User: How does this starting nanobody sit on its target, a DUF3000 domain-containing protein from Corynebacterium?

Target: MEVSADLSVLLVTQEWAKSLEALPEELRARGFEPLSIFTLQVAEETSESSPLAQEYRFKSGQWPQGIPVWRLIVNGETTQPLATVASSVADCLPPAASWVGSAEIGFTEMGLGAPAVWRADSGL

Starting nanobody: QLQLVESGGGLVQAGGSLRLSCTASGSYFLMGWFRQGPGKEREFVAYIKVSSGYTYYADSVKGRFTISRDNAKNTLYLQMNSLKSEDTAVYYCAATSDDDDGVTVWGKGTRVTVSS

A model of the two together, with the target as the first chain:
């Protein structure tokens, strides 16, 4: 089944960079075959009313300050139920990450208006 | 409106088990458990995202506690195994509503005492 996961993630920049480097292998370890990965920073921080801020506060007791918001799109193939795809992708992120998102059948072809930060090998 | 009612607290010996329940009314996207031990600040225990079933645990309870939810009954559970004296606390259910303002509602708490 070809799917696209689309997540918004609250995570400090150094941890985000590490997570992206590991993401293809972490996805494969979970039975998700990544084809392409897109990301960009969409904000330098989030508002206190956002679901990301609420999740962060829920686990830390503090509102997030100066923690960027990232958008992540992962196209790939999996046999997992569609309803579990977004949380399975999120499981590849560090415990400190707060996230919201969903998955759909099919690929997100336009990405985030920028080149993919990772693609499967050139044969496909 | 969100209303949360906890139950299942009590006295239990170290190494024992206890299950807490929290019956909720209303709509929410995040539910969880917090606790406050004697002379301590309230601390996070676990949460579940309602739509996906995603769970997250504090390091101090990981592997011993299991959070779960019965969607049909709108009830949140916390299964506590291998209880230790440091687990003694008042346990609070909390939930965050679906709307963008994200108001967190708290239960009144249920007391858990772990004796040695």
């Amino acid at each position: 089944m070809e799917v696209s996961a689309d997540l918004s993630v609250l995570l400090v920049t150094q941890e985000w960079a590490k997570s992206l480097e590991a993401l293809p292998e972490e996805l494969r370890a979970r039975g998700f075959e990544p084809l392409s990965i897109f990301t960009l920073q969409v904000a330098e921080e989030t508002s206190e009313s956002s679901p990301l801020a609420q999740e962060y506060r829920f686990k830390s007791g503090q509102w997030p300050q100066g923690i960027p918001v990232w958008r992540l799109i992962v196209n790939g193939e999996t046999t997992q139920p569609l309803a579990t795809v977004a949380s399975s992708v999120a499981d590849c992120l560090p415990p400190a990450a707060s996230w919201v998102g969903s998955a759909e059948i099919g690929f997100t072809e336009m990405g985030l208006g920028a080149p993919a930060v990772w693609r499967a090998d050139s044969g496909l | 409106q969100l209303q949360l009612v906890e139950s299942g607290g009590g006295l239990v010996q170290a190494g024992g088990s206890l299950r807490l329940s929290c019956t909720a009314s209303g709509s929410y996207f995040l539910m969880g458990w917090f606790r406050q031990g004697p002379g301590k600040e309230r601390e996070f225990v676990a949460y579940i995202k309602v739509s996906s079933g995603y769970t997250y645990y504090a390091d101090s309870v990981k592997g011993r506690f299991t959070i779960s939810r019965d969607n049909a009954k709108n009830t949140l559970y916390l299964q506590m195994n291998s209880l230790k004296s440091e687990d003694t606390a008042v346990y609070y259910c909390a939930a965050t509503s679906d709307d963008d303002d994200g108001v967190t509602v708290w239960g009144k708490g249920t007391r858990v005492t772990v004796s040695s």

Expert: It has no reliable placement, so none of its contacts can be assigned. All structures and outcomes here are computed predictions, not laboratory measurements. Numbering runs sequentially along each chain rather than by an antibody scheme. Each design is built on, and compared with, the parent sequence, meaning the best so far.

User: What does K49V/A94V do to the nanobody?

Expert: Neither K49 nor A94 has known partners, and the pair of substitutions is expected to hurt. Placement stays uncertain, and the lost charge cannot be separated from the added bulk at 94.

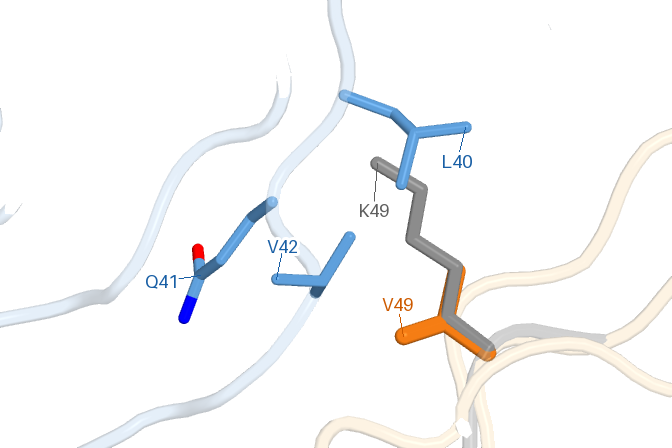
K49V near target L40, Q41 and V42, with the old binder overlaid on the new pose, the old side chain gray, the new orange and target residues blue. The close-ups each come from a single predicted structure, whose polar contacts are dashed; a bond that most other predictions lack is treated as absent in the text.

User: And L30Y?

Expert: What L30 touches is unknown. With the larger tyrosine, predicted affinity falls, and there is no trustworthy pose to explain why.

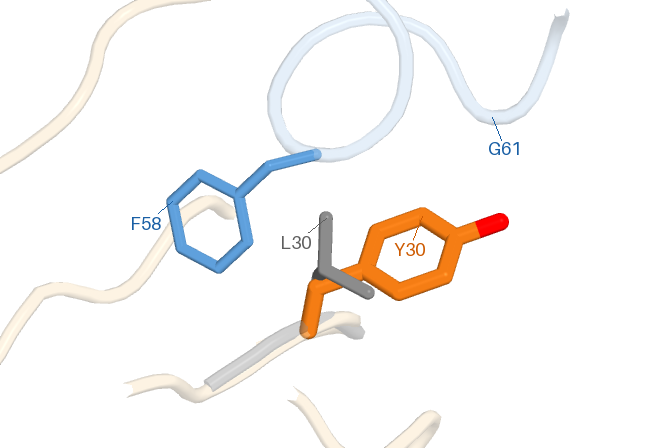
L30Y near target F58 and G61, with the old binder overlaid on the new pose.

User: What about V50T?

Expert: V50, also without assigned contacts, trades a methyl for a hydroxyl. Predicted affinity is about unchanged and the pose remains unsettled, so valine stays.

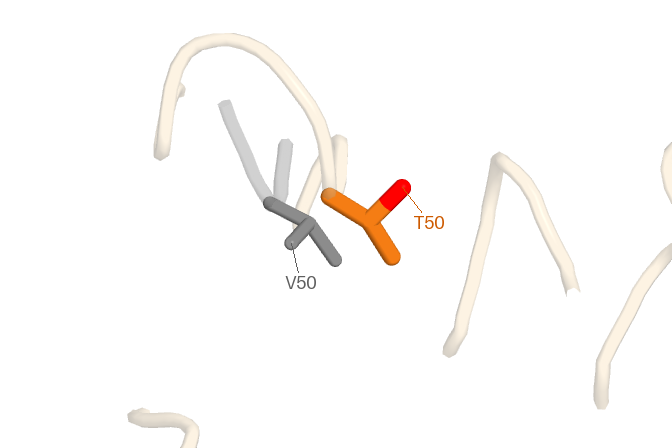
V50T, with no target residue close enough to draw.

User: How does F29W/L30V fare?

Expert: It enlarges a ring and shortens its neighbour, both with unknown partners. The design is a poorer predicted binder, with no dependable contacts to implicate either substitution.

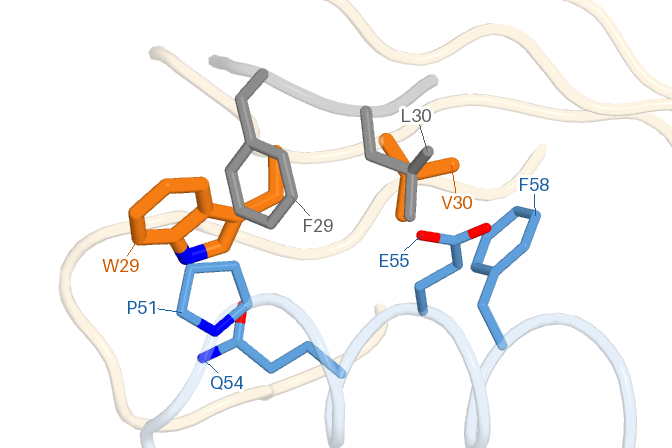
F29W/L30V with target P51, Q54, E55 and F58.

User: And L30I/A94M?

Expert: Again without contacts to go on, this moves a branch point at 30 and lengthens 94. It is inferior by the score and still unplaced. Every replacement of L30 accompanies a decline, suggesting leucine suits the position, though only L30Y tests it alone.

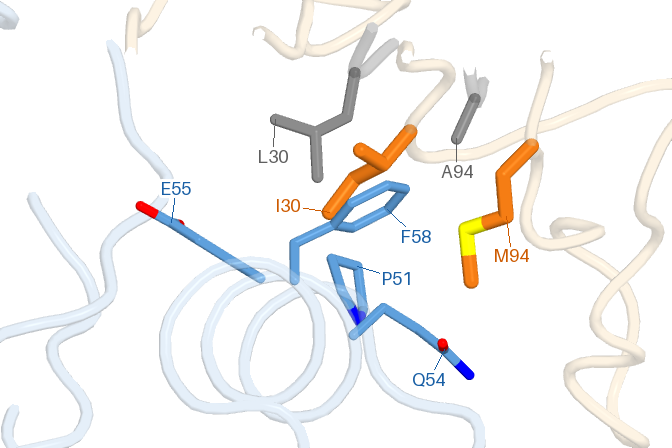
L30I/A94M with target P51, Q54, E55 and F58.

User: What happens with Y47E?

Expert: Y47, whose partners are undefined, becomes acidic. Predicted affinity falls, and no clear binding mode emerges.

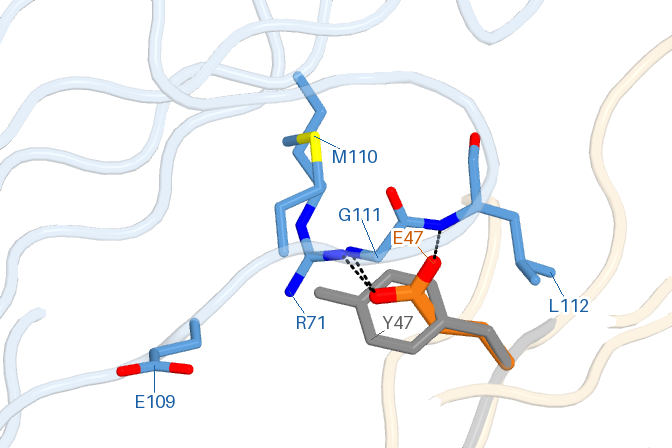
Y47E near target R71 and E109 to L112, with the old binder overlaid on the new pose.

User: And the opposite charge, Y47R?

Expert: Giving that same tyrosine's place to arginine is also expected to hurt, and leaves the pose unresolved. Since both charges lose, the missing ring or hydroxyl may be the cost. The parent sequence is still the starting one.

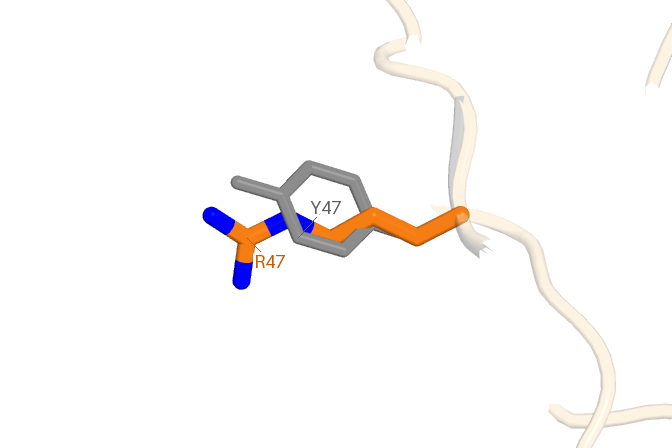
Y47R, with the old binder overlaid on the new pose and no target residue near enough to draw.

User: What does S52V/G102L do?

Expert: Two small residues without assigned partners become hydrophobic. Predicted affinity rises, and this becomes the parent sequence. The nanobody now has a credible pose: its L102 lies against target S49, S50, P51 and Q54, where a loop meets a helix, while its V52 grazes target S87 and W99. Leucine plausibly supplies an anchor that glycine cannot, but neither substitution is tested alone.

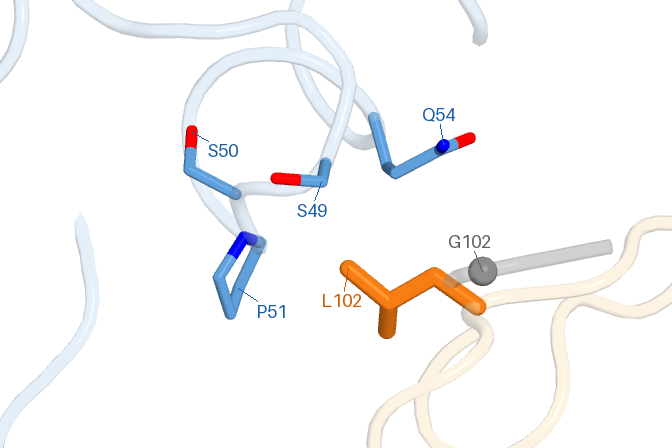
G102L with target S49, S50, P51 and Q54.

User: From there, what about F29Y/K49A?

Expert: Binder F29 rests on target P51 and V100. Binder K49 contacts target E55 and W99, forming a salt bridge with the former and a hydrogen bond to the latter's backbone. Predicted affinity falls sharply, and the pose becomes unreliable. Alanine cannot make either polar link, a likely cause, although the new hydroxyl at 29 may contribute.

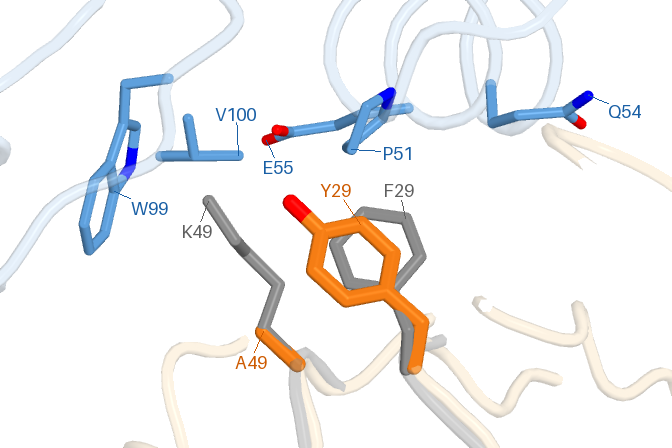
F29Y/K49A overlaid on the parent's pose, with target P51, Q54, E55, W99 and V100.

User: And M31P?

Expert: Binder M31 only brushes target F58. The design is a far poorer predicted binder and cannot be placed with confidence. So light a contact hardly explains that; proline may instead distort the neighbouring backbone, since it restricts rotation and lacks an amide hydrogen.

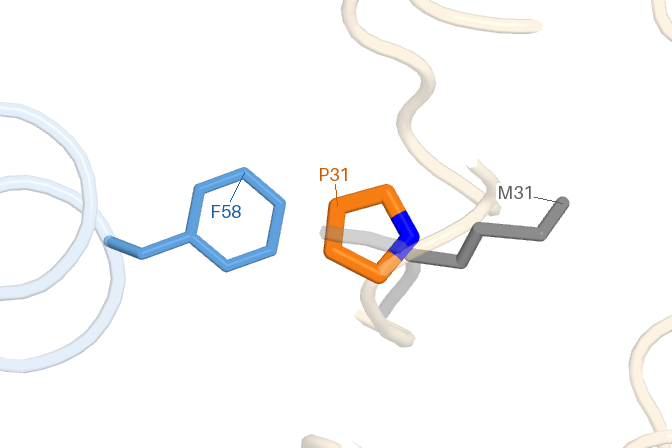
M31P overlaid on the parent's pose, with target F58.

User: How about G32S/T96S?

Expert: Binder G32 lightly touches target F58, and binder T96 sits against target Q54. The pair is expected to hurt greatly, and no firm pose survives. Serine might crowd position 32, or the missing methyl at 96 might loosen the packing.

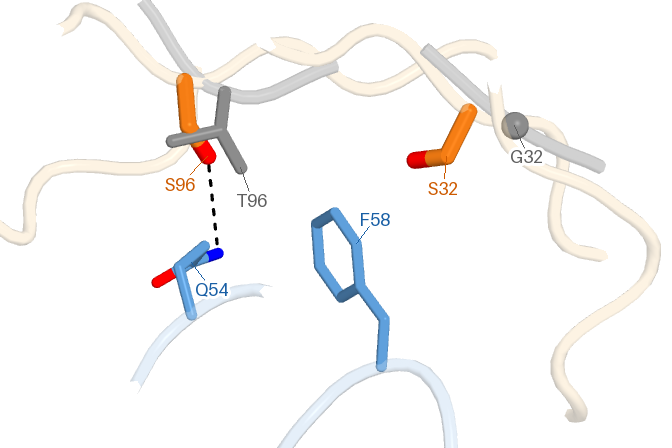
G32S/T96S with target Q54 and F58.

User: What does Y47T do?

Expert: Binder Y47 hydrogen-bonds to target E55 and lies along E55, F58 and K59 on the helix. Predicted affinity falls, and the placement turns uncertain. Threonine keeps a hydroxyl but probably lacks the reach and flat surface to cover that stretch. A need for the ring would also fit the glutamate and arginine results.

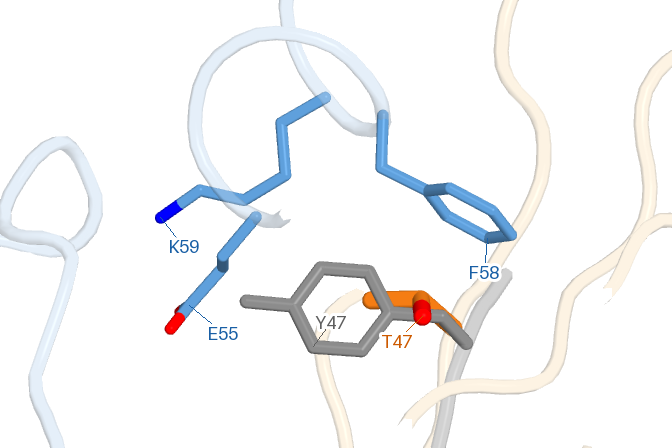
Y47T with target E55, F58 and K59.

User: And T96I?

Expert: Binder T96 contacts target Q54. With isoleucine the design is superior by the score and becomes the parent sequence. I96 meets both Q54 and F58 of the target, and binder A94 now reaches F58 too, while binder L30 leaves Q54. Exchanging a hydroxyl for a larger nonpolar group probably gives the F58 ring a closer hydrophobic partner.

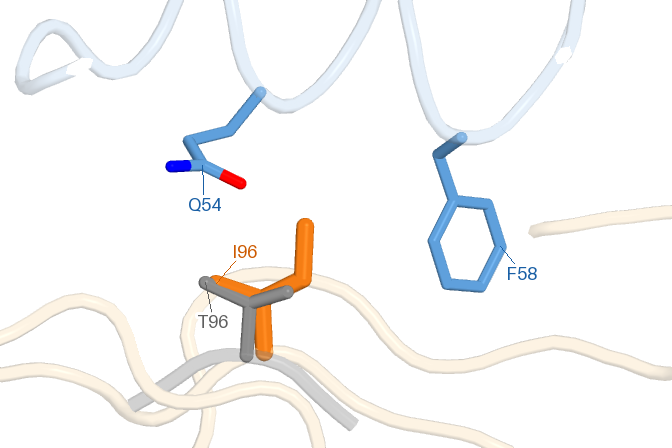
T96I with target Q54 and F58.

User: What about Y47D/I96W?

Expert: Binder Y47 holds its hydrogen bond to target E55 and covers F58 and K59, while binder I96 meets target Q54 and F58. Predicted affinity falls steeply, leaving no dependable pose. Aspartate removes the ring and could repel E55, and tryptophan may be too large against the helix. Their shares cannot be separated.

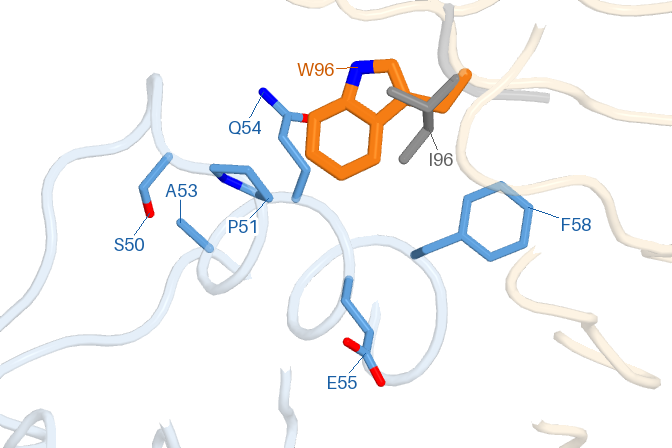
I96W overlaid on the parent's pose, with target S50, P51, A53, Q54, E55 and F58.

User: And G32N/L102F?

Expert: Binder G32 skims target F58, and binder L102 rests on target S50, P51 and Q54. This design is far inferior by the score, and its placement is unclear. Both designs that replace G32 fare very badly, hinting that a side chain does not fit there, but each carries a second substitution.

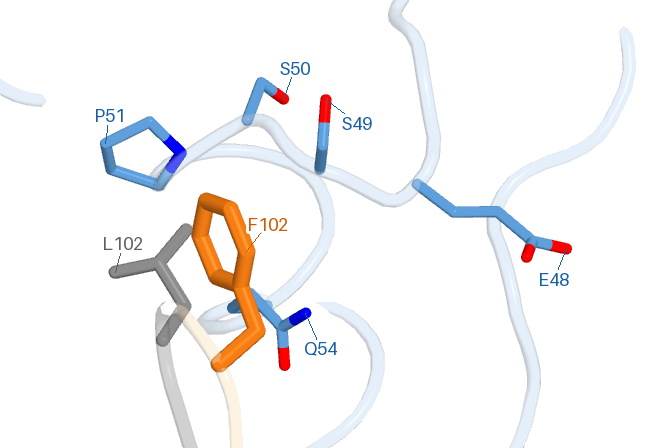
L102F overlaid on the parent's pose, with target E48, S49, S50, P51 and Q54.

User: What does Y54N/L102Y do?

Expert: Binder Y54 lies against target S87 and W99, and binder L102 against target S50, P51 and Q54. The result is a far better predicted binder and becomes the parent sequence.

Binder N54 keeps both of the tyrosine's partners and adds hydrogen bonds to target D91 and to the side chain and backbone of target S87. Binder Y102 rests on target P51 and Q54. Elsewhere, binder Y56 gains a hydrogen bond to target W99 and leaves target K59, and binder F44 loses contact with target F58.

Asparagine's compact amide can both donate and accept hydrogen bonds, which likely suits this polar patch, and aromatic rings often stack well on proline. Neither substitution can take sole credit. Since a ring is accommodated at 102 here, G32N looks the likelier culprit in G32N/L102F.

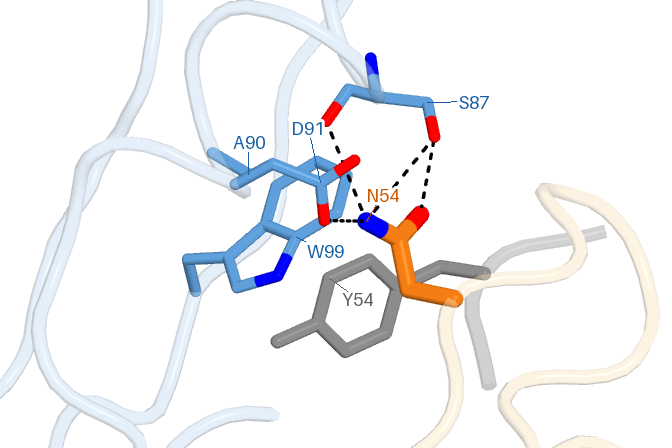
Y54N with target S87, A90, D91 and W99.

User: Which design is best overall?

Expert: That last one, which carries S52V/Y54N/T96I/G102Y relative to the start. Its predicted affinity is far higher than the starting nanobody's, and its interface is modelled with confidence.

Final nanobody: QLQLVESGGGLVQAGGSLRLSCTASGSYFLMGWFRQGPGKEREFVAYIKVSVGNTYYADSVKGRFTISRDNAKNTLYLQMNSLKSEDTAVYYCAAISDDDDYVTVWGKGTRVTVSS

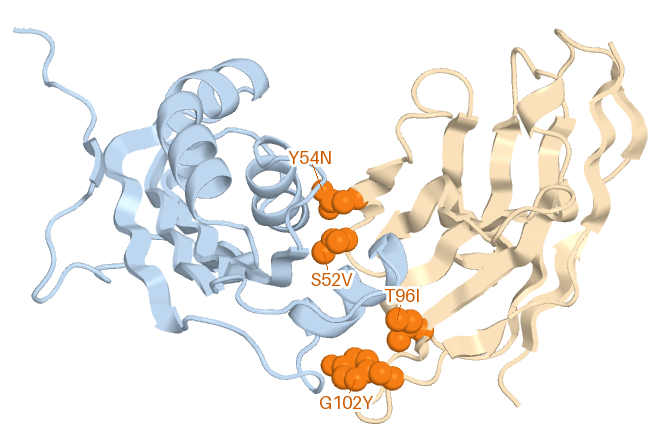
The whole final complex, with the target pale blue, the binder pale orange and side chains that differ from the start as orange spheres.

User: So what does this target want from a binder?

Expert: The predictions favor nonpolar and aromatic cover along the target helix from P51 to K59. Binder rings F29 and Y102 meet target P51. Binder L30, F34, Y47, A94 and I96 gather around target F58, and binder F44 touches target K59. At binder position 96, isoleucine is preferred to the more polar threonine.

They also favor well-placed polar groups. Binder Y47 and K49 engage target E55 through a hydrogen bond and a salt bridge. Binder K49 and Y56 hydrogen-bond to target W99, with the small hydrophobic V52 alongside, and a short amide at binder position 54 links target S87 and D91.

On the binder, the predictions argue against charged or short residues at 47, proline at 31 and tyrosine at 30. More tentatively, because the evidence comes from paired substitutions, they favor keeping K49 and G32 and avoiding a side chain as large as tryptophan at 96.